Scientist: How can a small protein grip a mostly helical surface that mixes greasy side chains with acidic and polar ones? That is the problem posed by this HicB family antitoxin, from a type II toxin-antitoxin system of unclassified Spirochaetota.

Target sequence: MLPIVDYGSIAIVVPHVTAVGSTVTEDDKPGFEVFLTGMEDPVIIGFDTEDEATEARNELIAIIAQYHYTRELGPDFDINDLMNDKDDEGINEH

Starting binder, 94 residues: SNNFELLLRFFVKYLISQAKKFGAKKSKEVDDLLAALEQAADSGDFKKVEKALKKLYVLFQEKADKTKDPEDKAMYSQNINQVKFILYFLRKNQ

Structure prediction before any mutation:
């Protein structure tokens, strides 16, 4: 997964995100705040609908969490170990 | 442990959202597996989550191998990478 999320007018560099704010409405446009290293004010990312803002916020949270967990996983993991462990009896065997 | 279940739901919902938007031309097999995955994640049935993810891996890999559209291939590959991550996350936190 790339450590960058492109919202169009701004691309967010995931390692520089310090917090993801609540959903907000600014000038009748729903969005959410993103706090970044080295910036005093958050960036506000706007969407056409509240549902789109909520979904994008949840996606960003997942991407940030996944980025940090990926750094903890070690150098390589073998898909065969994940698919063919003790409980894998199906056609997924190779 | 509480963070484990919360993060698992975020990761699963992210995969489902992306698969519905980008990853698959609709197929009954994919739709059924995504529904099973969502239900298992919402109920905290980690064994069913793992089983659905393993089946999705095989199916997305088959679709990625068969398509000639580079954008579809890239989207299937993103779905595959998310499936692999969640499987590894489950393995590490059982």
């Amino acid at each position: 997964m790339l450590p960058i999320v492109d919202y169009g007018s701004i691309a967010i560099v995931v390692p520089h995100v310090t917090a993801v704010g609540s959903t907000v409405t600014e000038d009748d446009k729903p969005g959410f705040e993103v706090f970044l290293t080295g910036m005093e004010d958050p960036v506000i990312i706007g969407f056409d609908t509240e549902d789109e803002a909520t979904e994008a916020r949840n996606e960003l949270i997942a991407i940030i969490a996944q980025y940090h967990y990926t750094r903890e996983l070690g150098p390589d993991f073998d898909i065969n170990d994940l698919m063919n462990d003790k409980d894998d009896e199906g056609i997924n065997e190779h | 442990s509480n963070n484990f279940e919360l993060l698992l739901r975020f990761f699963v919902k992210y995969l489902i959202s992306q698969a519905k938007k980008f990853g698959a031309k609709k197929s009954k097999e994919v739709d059924d597996l995504l529904a099973a995955l969502e239900q298992a994640a919402d109920s905290g049935d980690f064994k069913k989550v793992e089983k659905a993810l393993k089946k999705l891996y095989v199916l997305f890999q088959e679709k990625a191998d068969k398509t000639k559209d580079p954008e579809d291939k890239a989207m299937y590959s993103q779905n595959i990478n998310q499936v692999k991550f969640i499987l590894y996350f489950l393995r590490k936190n059982q």

Colleague: It has to bury the greasy groups without stranding the polar ones. All structures and outcomes here are computed predictions, not measurements.

Scientist: The first mutant changes phenylalanine 11 to isoleucine and serine 17 to lysine, in binder helix 1. What do the originals touch?

Colleague: That is unclear, since the starting binder has no reliable placement. Predicted affinity increases, making this the running best. Ile11 rests against target Ala62, and Lys17 forms a salt bridge with target Glu59. Either could be responsible.

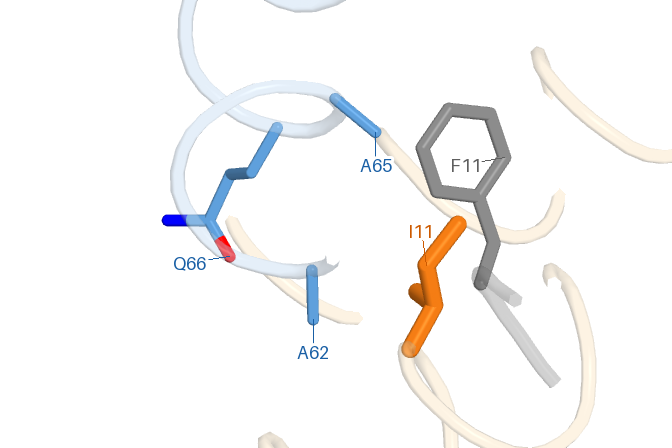
Phenylalanine 11 to isoleucine near Ala62, Ala65 and Gln66, with the old side chain gray, the new one orange and target residues blue. Throughout, dashed lines are the polar contacts of just the one model drawn; the text goes by what most predictions agree on, which may be fewer bonds.

Scientist: What about phenylalanine 10 to valine with glutamine 82 to glycine? Phe10 contacts target Asn58 and Ile61, while Gln82, in helix 4, hydrogen-bonds to target Gln66.

Colleague: Computed binding holds steady, so the running best stays. Val10 meets target Asn58 and Ala62, and Gly82 only grazes Gln66. Binder Lys17 gains a salt bridge to target Glu55, perhaps offsetting the losses.

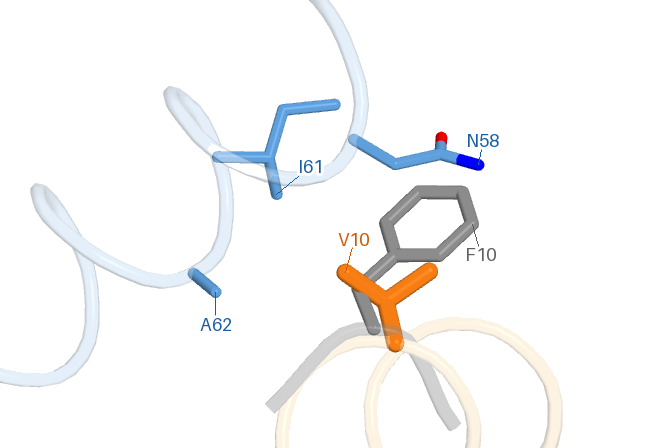
Phenylalanine 10 to valine, with target Asn58, Ile61 and Ala62.

Scientist: And lysine 54 to valine, in helix 3? The lysine lies against target Met83 and pairs with target Asp88.

Colleague: Predicted affinity decreases, and the binder's placement becomes uncertain. Valine probably lacks the reach and charge this acidic stretch suits.

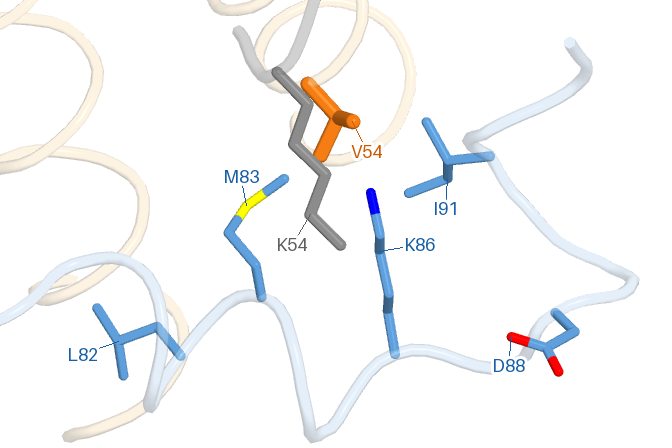
Lysine 54 to valine, with target Leu82, Met83 and Asp88.

Scientist: Take leucine 7 to glutamine with tyrosine 14 to phenylalanine. Leu7 brushes target Ile61 and Ala65; Tyr14 covers target Glu59, Ala62, Ile63 and Gln66.

Colleague: Computed binding goes down sharply, leaving no dependable arrangement. The lost hydroxyl might matter, or glutamine might disturb the binder's own core.

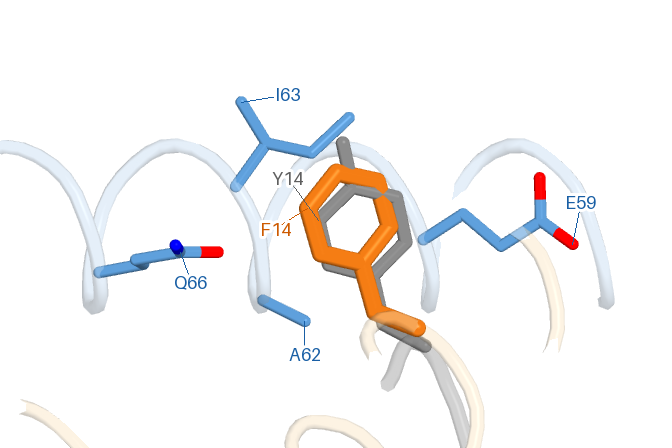
Tyrosine 14 to phenylalanine, with target Glu59, Ala62, Ile63 and Gln66.

Scientist: What does phenylalanine 10 to tyrosine do, where the ring meets target Asn58 and Ile61?

Colleague: Predicted affinity is essentially unchanged. Tyrosine keeps both contacts and adds a hydrogen bond to Asn58, which may merely replace one with water. It is not kept.

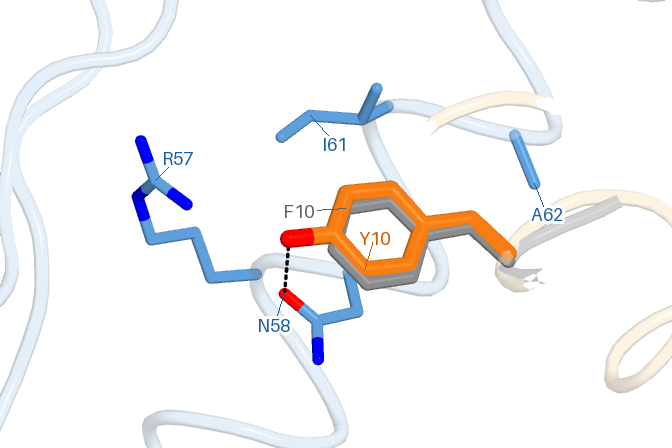
Phenylalanine 10 to tyrosine, with target Arg57, Asn58, Ile61 and Ala62.

Scientist: And leucine 87 to histidine? This helix 4 leucine only skims target Ile79, Leu82 and Met83.

Colleague: Computed binding goes down, and the docking is no longer clear. However light the contact, a polar ring probably suits those three greasy neighbors poorly.

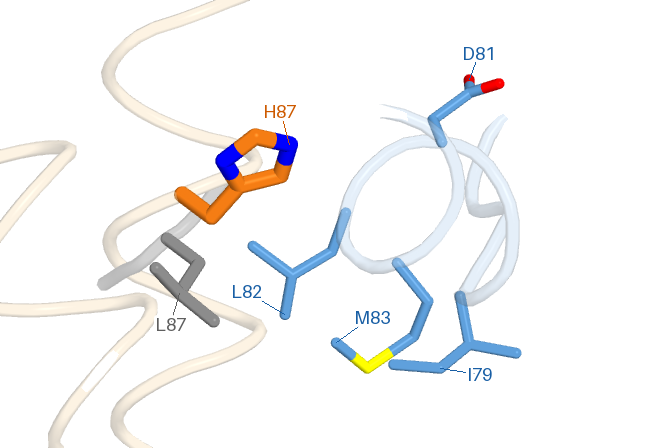
Leucine 87 to histidine, with target Ile79, Leu82 and Met83.

Scientist: Consider lysine 47 to arginine, tyrosine 57 to serine and glutamine 82 to leucine. Lys47 has no consistent partner, Tyr57 leans on target Ile79 and Met83, and Gln82 bonds to target Gln66.

Colleague: Predicted affinity decreases steeply, with no trustworthy placement. Removing the ring from that hydrophobic patch is a plausible cause, though not an isolated one.

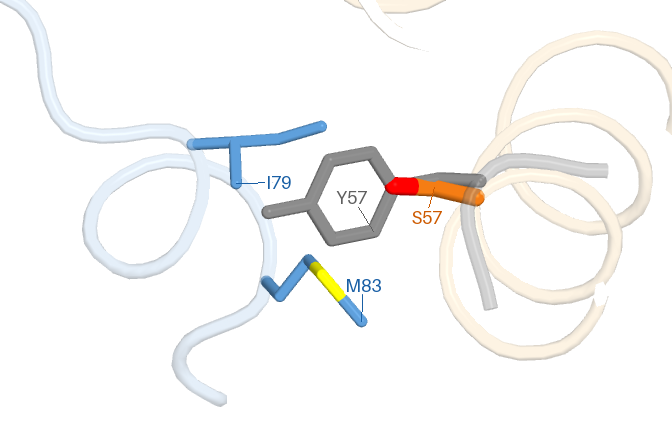
Tyrosine 57 to serine, with target Ile79 and Met83.

Scientist: How about phenylalanine 85 to valine, in helix 4? The ring sits against target Ala65, Gln66 and Tyr69.

Colleague: Computed binding goes up greatly, and this becomes the running best. Val85 contacts target Gln66 and Thr70, while binder Lys84 leaves target Phe77. The smaller side chain may let the two helices settle together better.

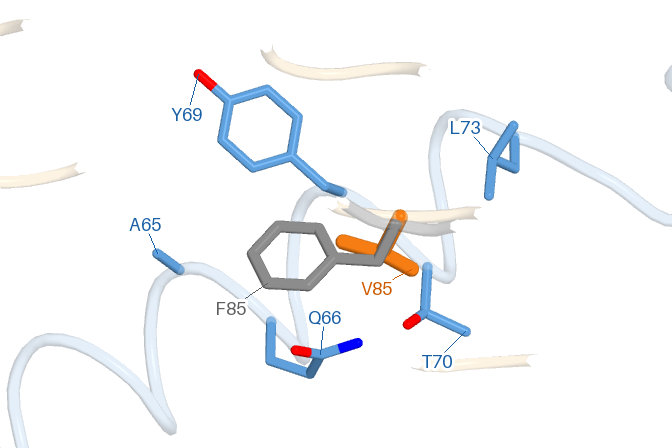
Phenylalanine 85 to valine, with target Ala65, Gln66, Tyr69 and Thr70.

Scientist: Now phenylalanine 10 to glutamate, lysine 17 to glutamate and lysine 54 to arginine? Phe10 touches target Asn58 and Ile61, Lys17 pairs with target Glu59, and Lys54 hydrogen-bonds to the backbone of target Met83.

Colleague: There is a large decrease in predicted affinity. Glu10 loses Ile61, Arg54 bonds instead to the backbone of target Leu82 and Asn84, and Glu17 faces target Glu55 and Glu59. That repulsion is a likely contributor.

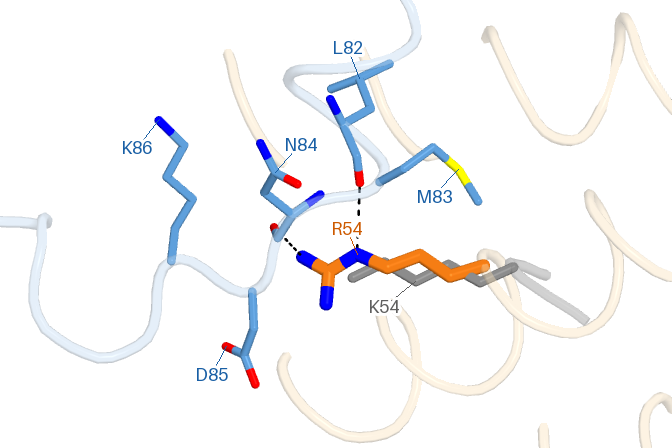
Lysine 54 to arginine, with target Leu82, Met83 and Asn84.

Scientist: What of valine 58 to tyrosine with tyrosine 88 to arginine? Val58 grazes target Met83. Tyr88 nestles among target Tyr69, Glu72, Leu73, Phe77 and Leu82, hydrogen-bonding to Glu72.

Colleague: Computed binding goes far down. Tyr58 contacts Met83 more fully, but Arg88 has only Phe77 and a bond to the Glu72 backbone. Arginine probably cannot fill that largely hydrophobic niche as the ring does.

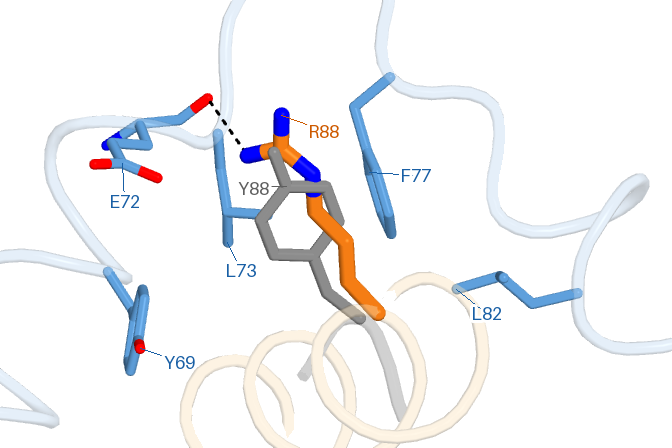
Tyrosine 88 to arginine, with target Tyr69, Glu72, Leu73, Phe77 and Leu82.

Scientist: And lysine 54 to histidine with glutamine 82 to glutamate? Lys54 holds target Met83, and Gln82 rests on target Gln66.

Colleague: Predicted affinity decreases markedly, and no clear complex emerges. Histidine may be too short, or the added negative charge unwelcome on an acidic target.

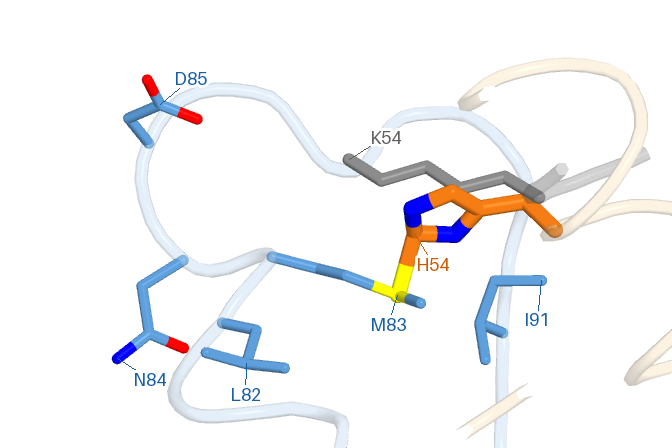
Lysine 54 to histidine, with target Leu82, Met83 and Asp85.

Scientist: Suppose we pair lysine 17 to glycine with glutamine 82 to histidine, at the contacts with target Glu59 and Gln66, respectively.

Colleague: Computed binding goes down heavily. His82 hydrogen-bonds to Gln66, but Gly17 has no lasting contact, and binder Arg91 loses backbone bonds to target Asp81 and Leu82. Glycine forfeits the salt bridge and may also loosen helix 1.

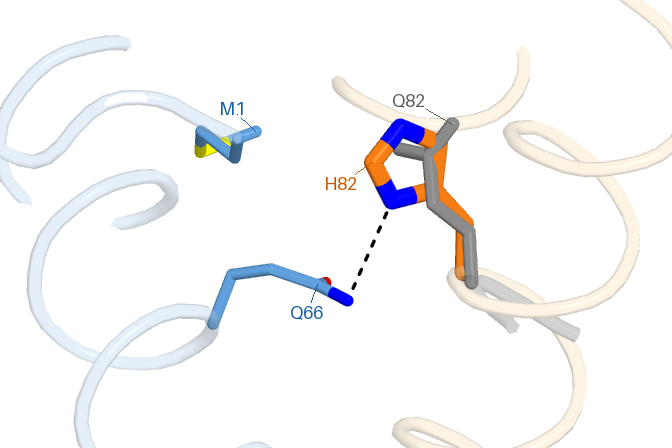
Glutamine 82 to histidine, with target Met1 and Gln66.

Scientist: What about asparagine 2 to proline, serine 43 to alanine and phenylalanine 89 to leucine? Only Phe89 has a steady partner, target Tyr69.

Colleague: Predicted affinity increases, and all three enter the running best. Leu89 keeps Tyr69, while Pro2 and Ala43 remain out of contact. Binder Ile11 gains target Gln66, and binder Asn81 hydrogen-bonds to target Thr70. The fit may shift subtly, but no single substitution can be credited.

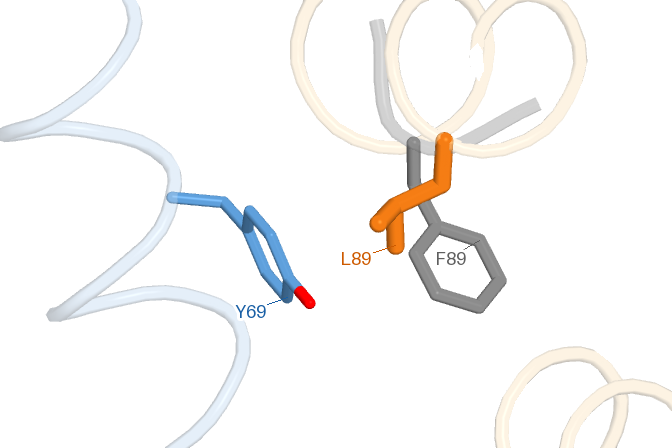
Phenylalanine 89 to leucine, with target Tyr69.

Scientist: And lysine 20 to asparagine, a helix 1 position with no regular target contact?

Colleague: Computed binding stays about level, so it is set aside. Asparagine finds no partner either. Binder Arg91 comes near target Lys86, a like charge, at no evident cost.

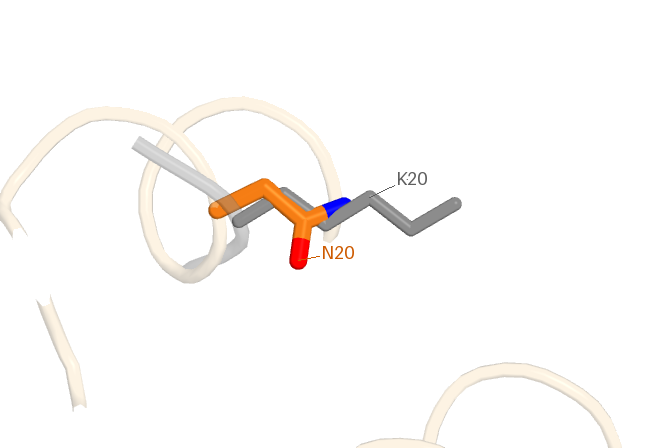
Lysine 20 to asparagine, with no target residue close enough to draw.

Scientist: How does asparagine 81 to alanine fare alongside leucine 87 to arginine? Asn81 bonds to target Thr70, and Leu87 lies on target Leu82.

Colleague: Predicted affinity decreases greatly. Ala81 bonds through its backbone to target Gln66 instead, Arg87 merely brushes target Ile79, Leu82 and Met83, and binder Lys54 loses Met83. Both the missing Thr70 bond and a charge beside greasy residues could hurt.

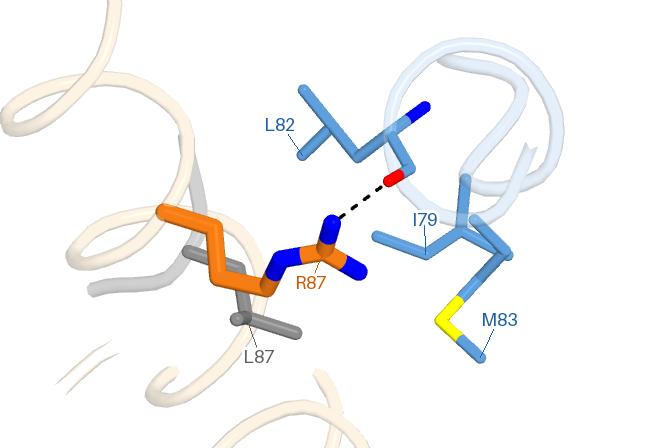
Leucine 87 to arginine, with target Ile79, Leu82 and Met83.

Scientist: And lysine 84 to isoleucine, in helix 4 against target Ile79?

Colleague: Computed binding hardly moves, and lysine stays. Isoleucine keeps Ile79 and adds target Phe77, but lysine's hydrocarbon stem may already cover enough.

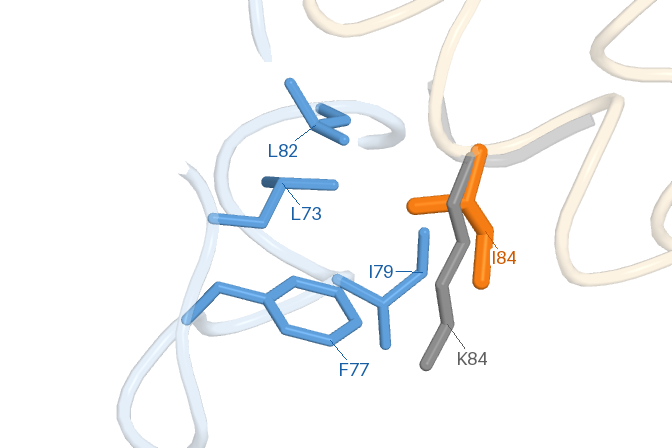
Lysine 84 to isoleucine, with target Phe77 and Ile79.

Scientist: Take leucine 89 to aspartate with arginine 91 to asparagine. Leu89 meets target Tyr69; Arg91 hydrogen-bonds to the backbone of target Asp81, Leu82 and Asn84.

Colleague: Computed binding goes down substantially. Asp89 gains a hydrogen bond to Tyr69, while Asn91 still touches Leu82 but makes none of those backbone bonds. Asparagine is probably too short, and aspartate may be costly to bury.

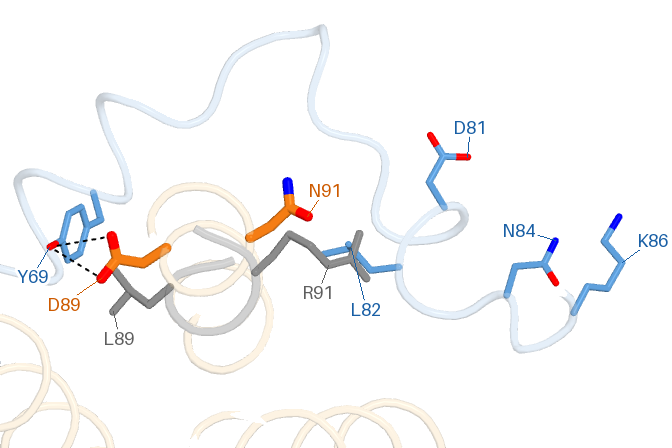
Arginine 91 to asparagine and leucine 89 to aspartate, with target Tyr69, Asp81, Leu82 and Asn84.

Scientist: What about glutamine 78 to glutamate, glutamine 82 to methionine and leucine 87 to aspartate? Gln78 has no steady partner, Gln82 touches target Gln66, and Leu87 touches target Leu82.

Colleague: Predicted affinity decreases drastically, and the placement becomes unreliable. Aspartate beside the hydrophobic patch is a suspect, consistent with histidine and arginine there, but the other substitutions may contribute.

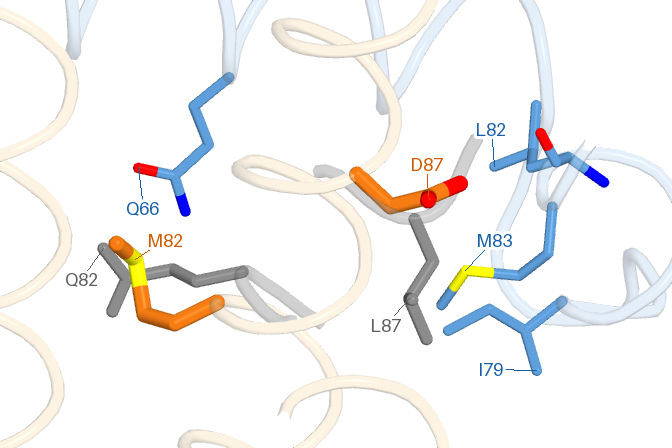
Leucine 87 to aspartate and glutamine 82 to methionine, with target Gln66, Ile79, Leu82 and Met83.

Scientist: And glutamate 50 to arginine, in helix 3? The glutamate sits near a like charge, target Asp85.

Colleague: Predicted affinity is much the same, so glutamate remains. Arg50 forms a salt bridge with target Asp88, and binder Arg91 forms one with Asp85. The contacts don't explain the lack of gain.

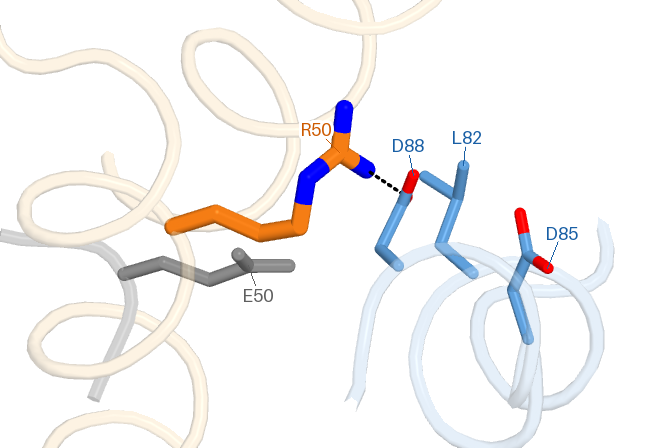
Glutamate 50 to arginine, with target Asp85 and Asp88.

Scientist: Which design is best overall?

Colleague: The one carrying Pro2, Ile11, Lys17, Ala43, Val85 and Leu89. Its interface is confidently modelled, and its predicted affinity is far above the start's.

Final binder: SPNFELLLRFIVKYLIKQAKKFGAKKSKEVDDLLAALEQAADAGDFKKVEKALKKLYVLFQEKADKTKDPEDKAMYSQNINQVKVILYLLRKNQ

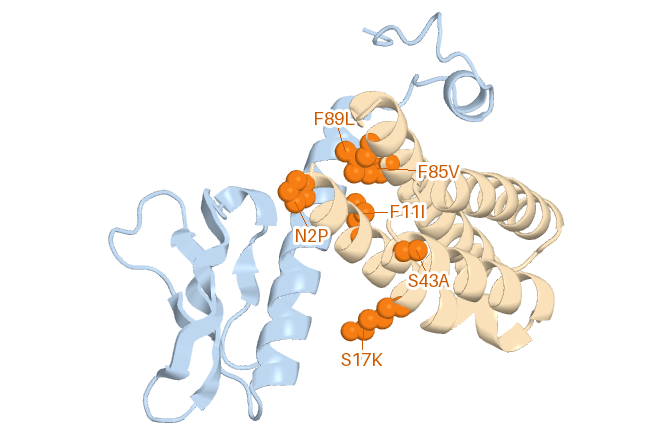
The final complex, with the target pale blue, the binder pale orange and side chains differing from the start as orange spheres.

Scientist: So what does this target want?

Colleague: Along the target's helix, the predictions favor binder Ile11 and Tyr14 over Ala62, a positive residue at 17 facing Glu59, and Asn81 bonding to Thr70. They favor compact valine over phenylalanine at binder position 85, an aromatic ring at 88 among target Tyr69, Leu73 and Glu72, and leucine at 89.

Further along, they favor binder Tyr57 and Leu87 on the patch of target Ile79, Leu82 and Met83, with long, basic Lys54 and Arg91 reaching the nearby backbone. Binder positions 10, 20, 50 and 84 allow some variation.

They argue against polar or charged groups at binder position 87, short side chains at 54, and acids facing target Glu59. The evidence is firmest at 54, 85 and 87, where substitutions are tested alone. An extra hydrogen bond or salt bridge does not by itself raise predicted affinity.